The target was the ChsH2 C-terminal OB-fold domain-containing protein from Pseudomonadota.

Target sequence: MTAPAPETGIKPEADWLAHLAAGRFMLPRAKASGQVFWHPRVAEPRTGDTDLEWVEATGRGVVYSTSVMRMRPPKPSYNVALIDLEEGPRMMSRVDGLPPEEVRIGMKVQAKIIEEDGAPLLVFLPVGGA

Starting antibody Fv, numbered sequentially along each chain: VH: QVQLVQSGAEVKKPGASVKVSCKASGYTFTFKEINWMRQAPGQGLEWMGWILSDNGGTTYADKFQGRVTFTLDTSISTAYMELSRLRSDDTAVYYCARINPQFFGAFYYWGQGTLVTVSS VL: DVVMTQSPLSLPVTLGQPASISCRSSQSVDNEIGISFLHWYLQKPGQSPQLLIYLASNLASGVPDRFSGSGSGTDFTLKISRVEAEDVGVYYCMQNLEGVATFGQGTKLEIK

Predicted structure:
């Protein structure tokens, strides 16, 4: 059984982006299970539960994996990382604040909302020296 | 909200040039990159290349190298694509698109398209 | 250059039934940690393309859960669990692993 699709007025992806634009990094949580998941959807992916809430993420995470994306010059290289969030979900992002090739598996990171190209973007920064 | 608004349709003769504009509207305008695609009638999408907003660096698809030029006017937040020595098979809808880094290089924002018709 | 091959090129589907579209690349589009730089777009009649799925399996903003993407390496699939009238259009896969984009030929989905 699939969860009902949203009608008009319920837009989890747009709501998430609105939170981001307001400086809030929110994660969806199913009220019944207490399970936090990623991405924002109208229903919890595994159960189809539609009784959801937004919870503010701590922003703390750990780099699970990382790769340097080599681009054709003059386009700069950048990293792509999978981040294990404190709340449980794994999220793809990039780690800023150091050269892309210096991002390491196991590195502790903190979410930061930046503006890039006129839009909010969620990135992660290394938590100070270990 | 980011929107890309392209210039209007053009009718050109073979051998002429066309310059299509793509204006970002909404917020402050430092595009990281603008990609250009085209779509001939009844055909699929074809990538033409990109231009970087910070330094004007470009990459052109091999097929268009030597005939296409991308430029920027950052004072009015507008990118341009100029295609020269037009042929009838250059008749197509031309699109600009911008990545959204939240979607990791996927073309998220698209202009409405500009029809360029090349006929004698 | 990476060549992207879609099948089928024409896909008539009965309303409410599932649909499946295949995309194959001439070389791997995965980076070194297994992330596939393979994206799906839908171009509805008379409209610009819109992003549907990014990085093989992630739904873009506003895309219904009846859409899903899977695959890795050279072999990718877009599925629609129940086709609706609004799903009519041409579906394109695209790869951009190394900053040069290439599109598949497109799959035209129609209600029969």
């Amino acid at each position: 059984m699939t969860a009902p699709a949203p009608e008009t007025g319920i837009k989890p992806e747009a709501d998430w982006l609105a939170h981001l634009a307001a400086g809030r990094f929110m994660l969806p949580r199913a009220k019944a299970s207490g399970q936090v998941f990623w991405h924002p959807r109208v229903a919890e992916p595994r159960t189809g539960d539609t009784d959801l809430e937004w919870v503010e993420a701590t922003g703390r995470g750990v780099v699970y994996s990382t790769s340097v994306m080599r681009m054709r010059p003059p386009k700069p290289s950048y990293n792509v990382a999978l981040i294990d969030l404190e709340e449980g979900p794994r999220m793809m992002s990039r780690v800023d604040g150091l050269p892309p090739e210096e991002v390491r598996i196991g590195m502790k990171v903190q979410a930061k909302i930046i503006e890039e190209d006129g839009a909010p973007l969620l990135v992660f920064l290394p938590v100070g020296g270990a | 909200q980011v929107q890309l608004v392209q210039s209007g349709a053009e009718v050109k003769k073979p051998g002429a040039s066309v310059k299509v504009s793509c204006k970002a509207s909404g917020y402050t305008f430092t595009f990281k990159e603008i990609n250009w695609m085209r779509q001939a009638p009844g055909q699929g999408l074809e990538w033409m290349g990109w231009i970087l907003s910070d330094n004007g660096g470009t990459t052109y698809a091999d097929k268009f190298q030597g005939r296409v030029t991308f430029t920027l006017d950052t004072s009015i937040s507008t990118a341009y694509m100029e295609l020269s020595r037009l042929r009838s098979d250059d008749t197509a809808v031309y699109y600009c698109a911008r990545i959204n880094p939240q979607f990791f290089g996927a073309f998220y924002y698209w202009g409405q398209g500009t029809l360029v018709t090349v006929s004698s | 250059d990476v060549v992207m091959t879609q099948s089928p090129l024409s896909l008539p589907v009965t309303l409410g039934q599932p649909a499946s579209i295949s995309c194959r690349s001439s070389q791997s589009v995965d980076n070194e940690i297994g992330i596939s730089f393979l994206h799906w777009y839908l171009q509805k009649p008379g409209q610009s393309p819109q992003l549907l799925i990014y990085l093989a399996s992630n739904l873009a903003s506003g895309v219904p859960d009846r859409f899903s993407g899977s695959g890795s390496g050279t072999d990718f699939t877009l599925k629609i669990s129940r086709v609706e009238a609004e799903d009519v259009g041409v579906y394109y896969c695209m790869q951009n692993l190394e900053g040069v984009a290439t599109f598949g030929q497109g799959t035209k989905l129609e209600i029969k």

Every structure and binding effect described here was computed rather than measured.

The first step put lysine in place of VL Asn58, in CDR-L2. Versus the starting design, it was predicted to bind better. Both side chains rested against target His39, and the model actually lost contacts elsewhere: VH Phe104 left target Val80, and the hydrogen bonds from VL Asn31 to target Ser67 and from VL Tyr54 to target His39 disappeared. Lysine added length and a positive charge, but the contacts did not explain the gain. This variant became the incumbent, the design to beat.

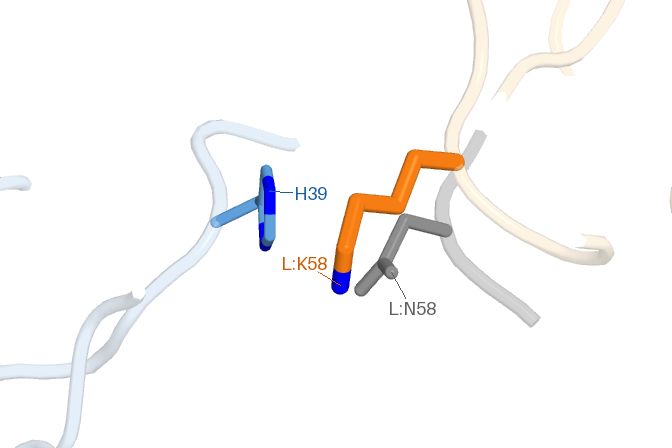
Lysine in place of VL Asn58 beside target His39, with the old side chain gray, the new one orange and the target residue blue. Throughout, dashed lines are the polar contacts of just the one model drawn; the discussion ignores those that don't recur across predictions.

Next came threonine in place of VH Asn55 in CDR-H2, together with tyrosine in place of VH Phe104 in CDR-H3. The variant's predicted affinity increased. Neither residue at VH 55 touched the target consistently. The tyrosine kept the ring's packing against target Met92 but not Ser93, while VH Gln102 came away from target Trp16. This step alone could not assign the credit, and both mutations were carried forward.

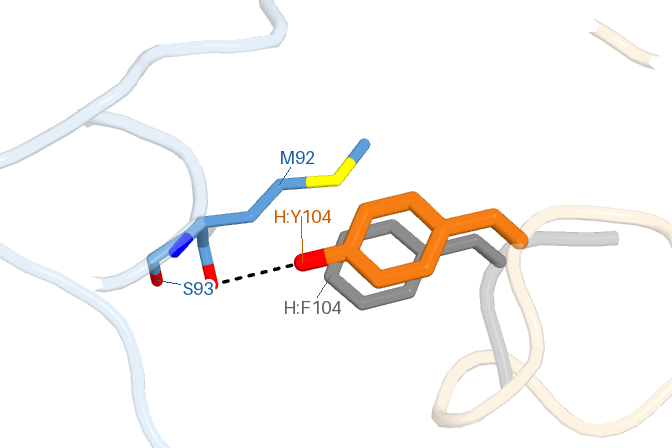
Tyrosine in place of VH Phe104, with target Met92 and Ser93.

The third step combined valine in place of VH Tyr104 with proline in place of VL Val100, in CDR-L3. The computed effect on binding was severely detrimental. In the incumbent, those positions had leaned on target Met92 and Arg72, respectively, but the variant could not be placed reliably on the target. Valine may have been too short to replace a ring, or proline may have distorted its loop. Neither was kept.

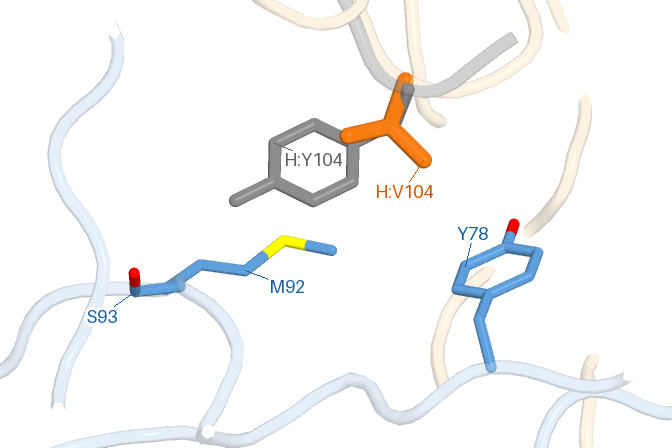
Valine in place of VH Tyr104, overlaid on the incumbent's pose with target Tyr78, Met92 and Ser93.

Serine in place of VH Lys32, in CDR-H1, was then paired with alanine in place of VL Ser61, in CDR-L2. Basically, the pair left predicted binding about where it was. The lysine had packed against target Glu116 and Asp117, with a backbone hydrogen bond to the latter, whereas serine only grazed Asp117. On VL, a faint touch on target Glu13 gave way to alanine packing against Ala14. VH Gln102 also regained target Trp16, and VL Asp65 met target Val42. Gains and losses may have cancelled, and the incumbent stayed.

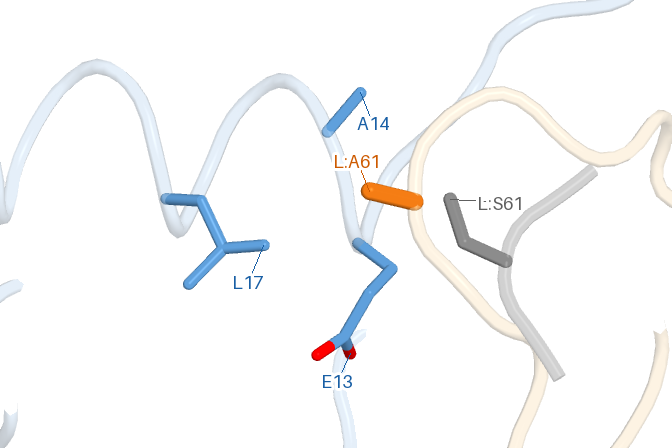
Alanine in place of VL Ser61, with target Glu13, Ala14 and Leu17.

The fifth step put histidine in place of VH Pro101, in CDR-H3, and asparagine back in place of VL Lys58. With both made, binding was expected to be far poorer. The proline had sat against target Glu116 and Leu121, and the lysine against His39; the variant gave no trustworthy complex to compare. The reversion undid an earlier gain, and histidine may have crowded the site or loosened the loop, but their shares could not be separated. Both were dropped.

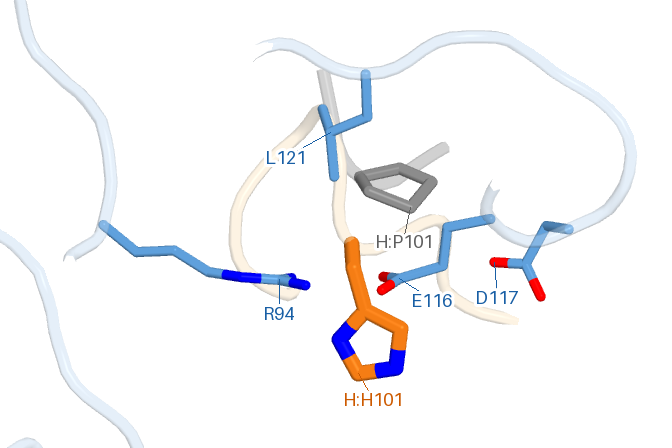
Histidine in place of VH Pro101, with target Arg94, Glu116, Asp117 and Leu121.

Valine in place of VH Tyr104 then returned, this time with methionine in place of VL Gly99, in CDR-L3. The predicted outcome was a large loss of affinity. The glycine had only brushed target Met71, and again no dependable binding position emerged. Removing the ring from target Met92 was the suspect shared with the third step, although both variants also altered CDR-L3, so valine was never tested alone. The incumbent held.

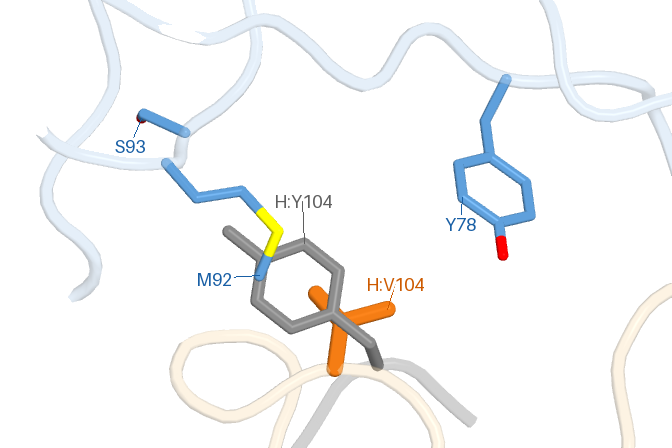
Valine in place of VH Tyr104, with target Tyr78, Met92 and Ser93.

The seventh step was aspartate in place of VH Glu33, in CDR-H1. Versus the incumbent, it was modelled to bind worse. Either acid formed a salt bridge with target Lys75, but the variant lost the backbone-to-backbone hydrogen bond between VL Glu98 and target Arg72. Aspartate is one methylene shorter, so holding the bridge may have shifted that target loop relative to VL. Glutamate stayed.

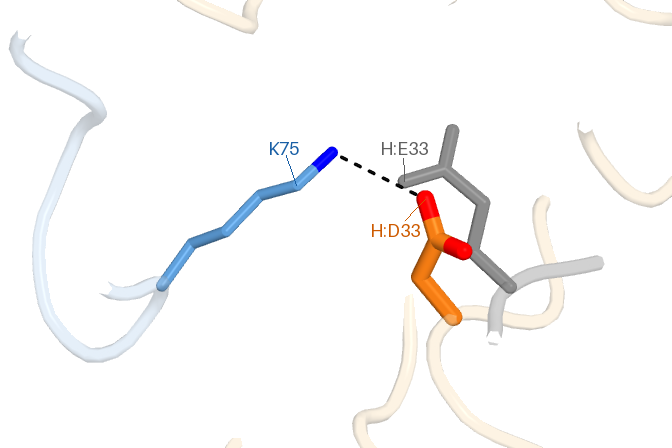
Aspartate in place of VH Glu33, with target Lys75.

Threonine in place of VL Phe37, in CDR-L1, followed. This variant's computed affinity decreased. The phenyl ring had lain against target Met69, which threonine scarcely reached. VL Lys58 also left target His39, while VL Glu98 picked up target Arg70. Methionine packs well against aromatic faces, and a small polar side chain probably could not supply that surface. The mutation was discarded.

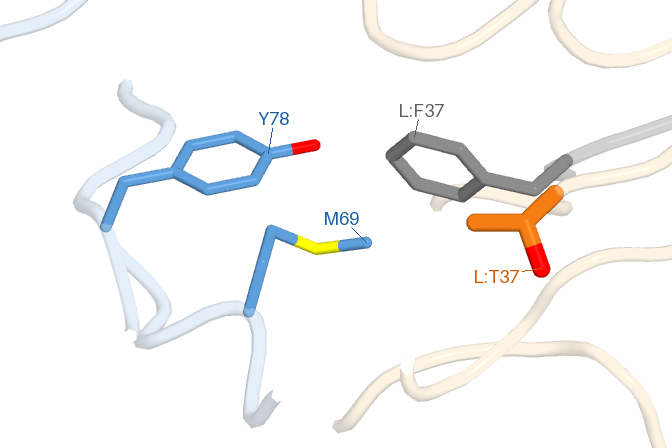
Threonine in place of VL Phe37, with target Met69 and Tyr78.

The ninth step put leucine in place of both VL Glu98 and VL Gly99, in CDR-L3. The predicted effect on binding was strongly unfavorable. The original pair had supplied the main-chain hydrogen bond to target Arg72 and a light touch on Met71, while the variant's placement was too uncertain to read. Leucine can make the same backbone bond in principle, so added bulk or the loss of glycine's conformational freedom may have been the trouble. The incumbent was unchanged.

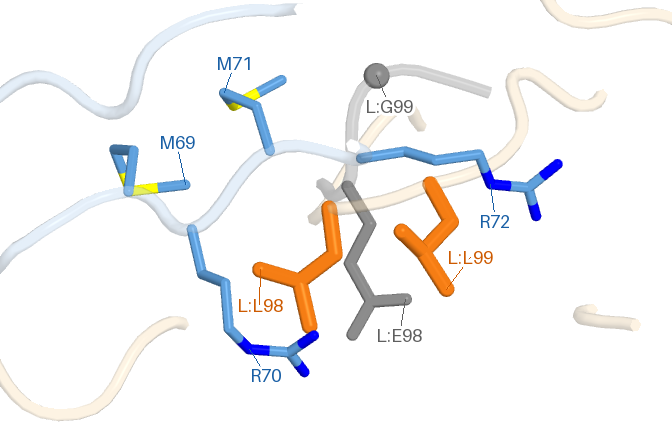
Leucines in place of VL Glu98 and Gly99, with target Met69, Arg70, Met71 and Arg72.

Then came serine in place of VH Thr30, in CDR-H1, with phenylalanine in place of VH Gln102, in CDR-H3. In short, the pair pushed predicted binding downward. VH 30 remained marginal, skimming target Asp117 but no longer Gly118. The glutamine had packed against target Leu17 and Leu121; the ring kept Leu17, added Glu13 and Trp16 on the same helix, and gave up Leu121. VL Lys58 lost target His39 as well. The new helix contacts apparently did not compensate, and neither mutation was retained.

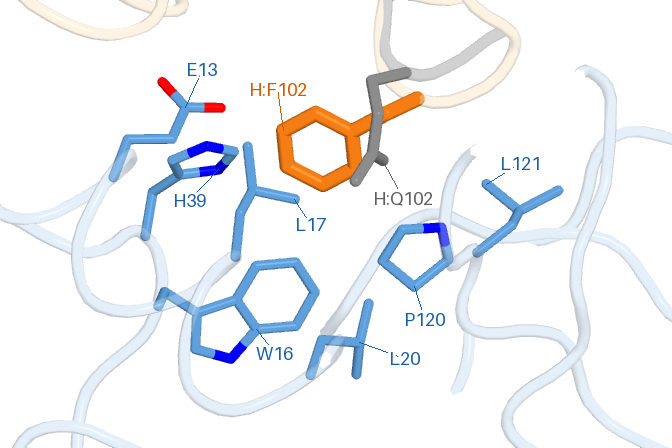
Phenylalanine in place of VH Gln102, with target residues including Glu13, Trp16, Leu17 and Leu121.

The eleventh step put phenylalanine back in place of VH Tyr104. With that reversion, binding was expected to be comparable. Both rings covered target Met92, and phenylalanine also reached Ser93, so the hydroxyl looked dispensable. By inference, VH Thr55 was the likelier source of the second step's gain, though no contact showed why. The incumbent kept its tyrosine.

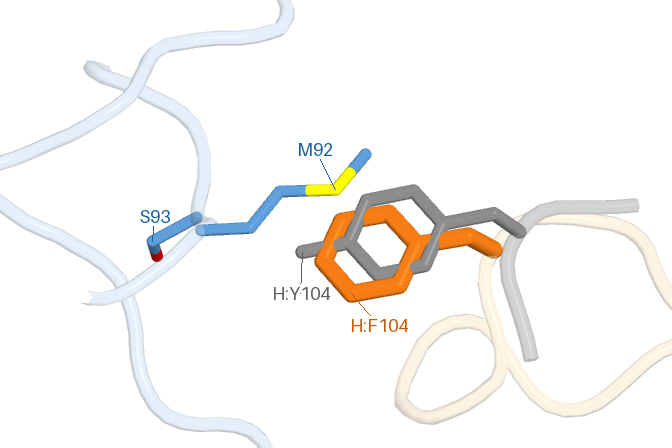
Phenylalanine in place of VH Tyr104, with target Met92 and Ser93.

Asparagine in place of VL Val100 was next. The predicted outcome was a loss of affinity. Both residues packed against target Arg72, which gained a salt bridge to VL Glu98 but lost its contact with VH Thr59. Valine may have suited the arginine's aliphatic stem better than an amide did, and a salt bridge often repays little of its desolvation cost. Valine remained.

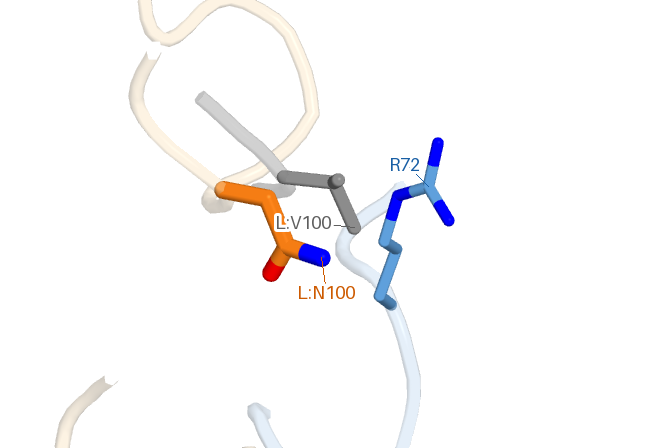
Asparagine in place of VL Val100, with target Arg72.

The thirteenth step tried phenylalanine in place of VH Gln102 on its own. Against the incumbent, it was predicted to bind worse. Packing moved from target Leu17 and Leu121 to Glu13, Trp16 and His39. That histidine regained its hydrogen bond with VL Tyr54 and lost VL Lys58. The ring was therefore unfavorable even without VH Ser30, perhaps because its bulk drew it away from the target strand bearing Leu121. It was not adopted.

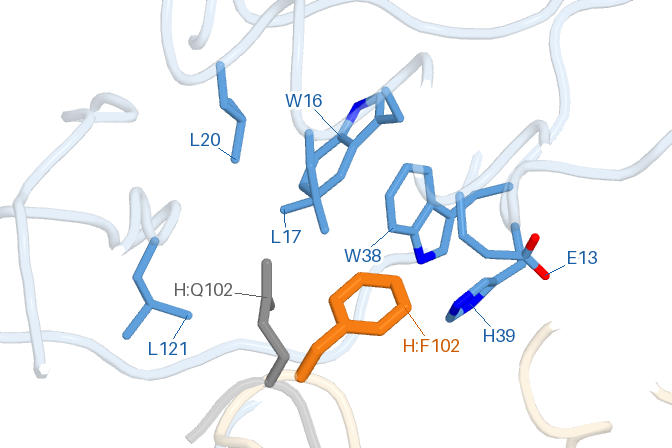
Phenylalanine in place of VH Gln102, with target residues including Glu13, Trp16, Leu17, His39 and Leu121.

The fourteenth step put asparagine in place of VH Gln102. The variant's modelled affinity increased. Packing against target Leu17 and Leu121 was exchanged for a hydrogen bond to the backbone of target Pro120, which the shorter amide plausibly met at a comfortable distance. VL Lys58 lost target His39 here too, so that loss alone was a poor explanation for earlier setbacks. The mutation was kept.

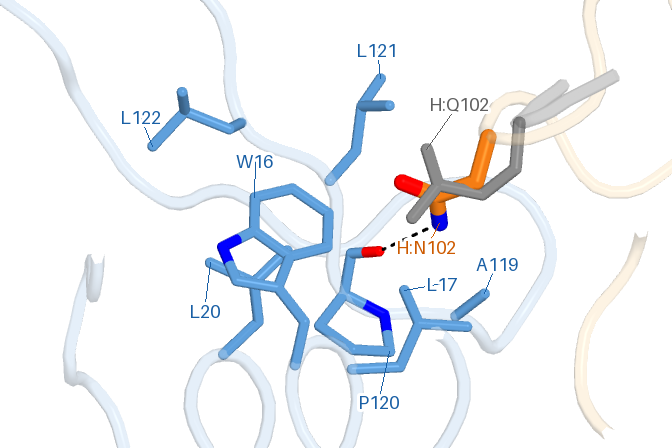
Asparagine in place of VH Gln102, with target residues including Leu17, Pro120 and Leu121.

That made the overall best design the one carrying VH Thr55, Asn102 and Tyr104 with VL Lys58. It was predicted to bind far better than the start, with moderate confidence in the modelled interface.

Final design: VH: QVQLVQSGAEVKKPGASVKVSCKASGYTFTFKEINWMRQAPGQGLEWMGWILSDTGGTTYADKFQGRVTFTLDTSISTAYMELSRLRSDDTAVYYCARINPNFYGAFYYWGQGTLVTVSS VL: DVVMTQSPLSLPVTLGQPASISCRSSQSVDNEIGISFLHWYLQKPGQSPQLLIYLASKLASGVPDRFSGSGSGTDFTLKISRVEAEDVGVYYCMQNLEGVATFGQGTKLEIK

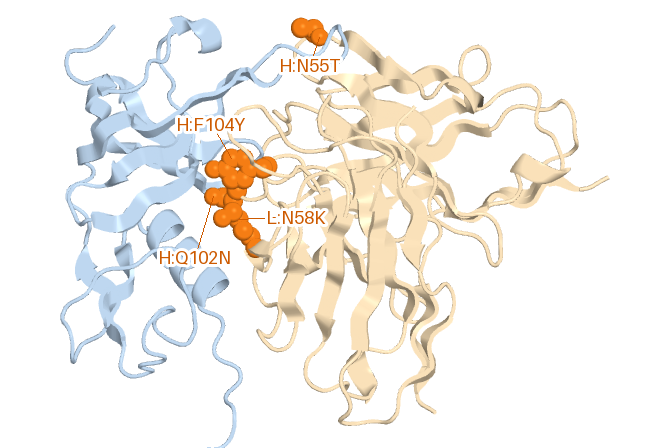
The whole final complex, with the target pale blue, the binder pale orange and the side chains that differ from the start as orange spheres.

For this target, the predictions favored aromatic rings against its methionines: phenylalanine at VL 37 on Met69, and either tyrosine or phenylalanine at VH 104 on Met92. Along the target loop from Met71 to Lys75, they favored glutamate's full reach at VH 33, nonpolar valine at VL 100, and an undisturbed VL Glu98 and Gly99. Near target Pro120 and Leu121, they favored a short amide at VH 102, with proline retained at VH 101. Lysine at VL 58 and probably threonine at VH 55 also helped, for reasons the contacts did not reveal.

The predictions argued against phenylalanine at VH 102, a shorter acid at VH 33, and small polar replacements at VL 37 or VL 100. The largest predicted losses all came from paired mutations that added or removed a proline, or replaced a glycine, in a CDR3 loop, so preserving those loop shapes looked like the safer choice.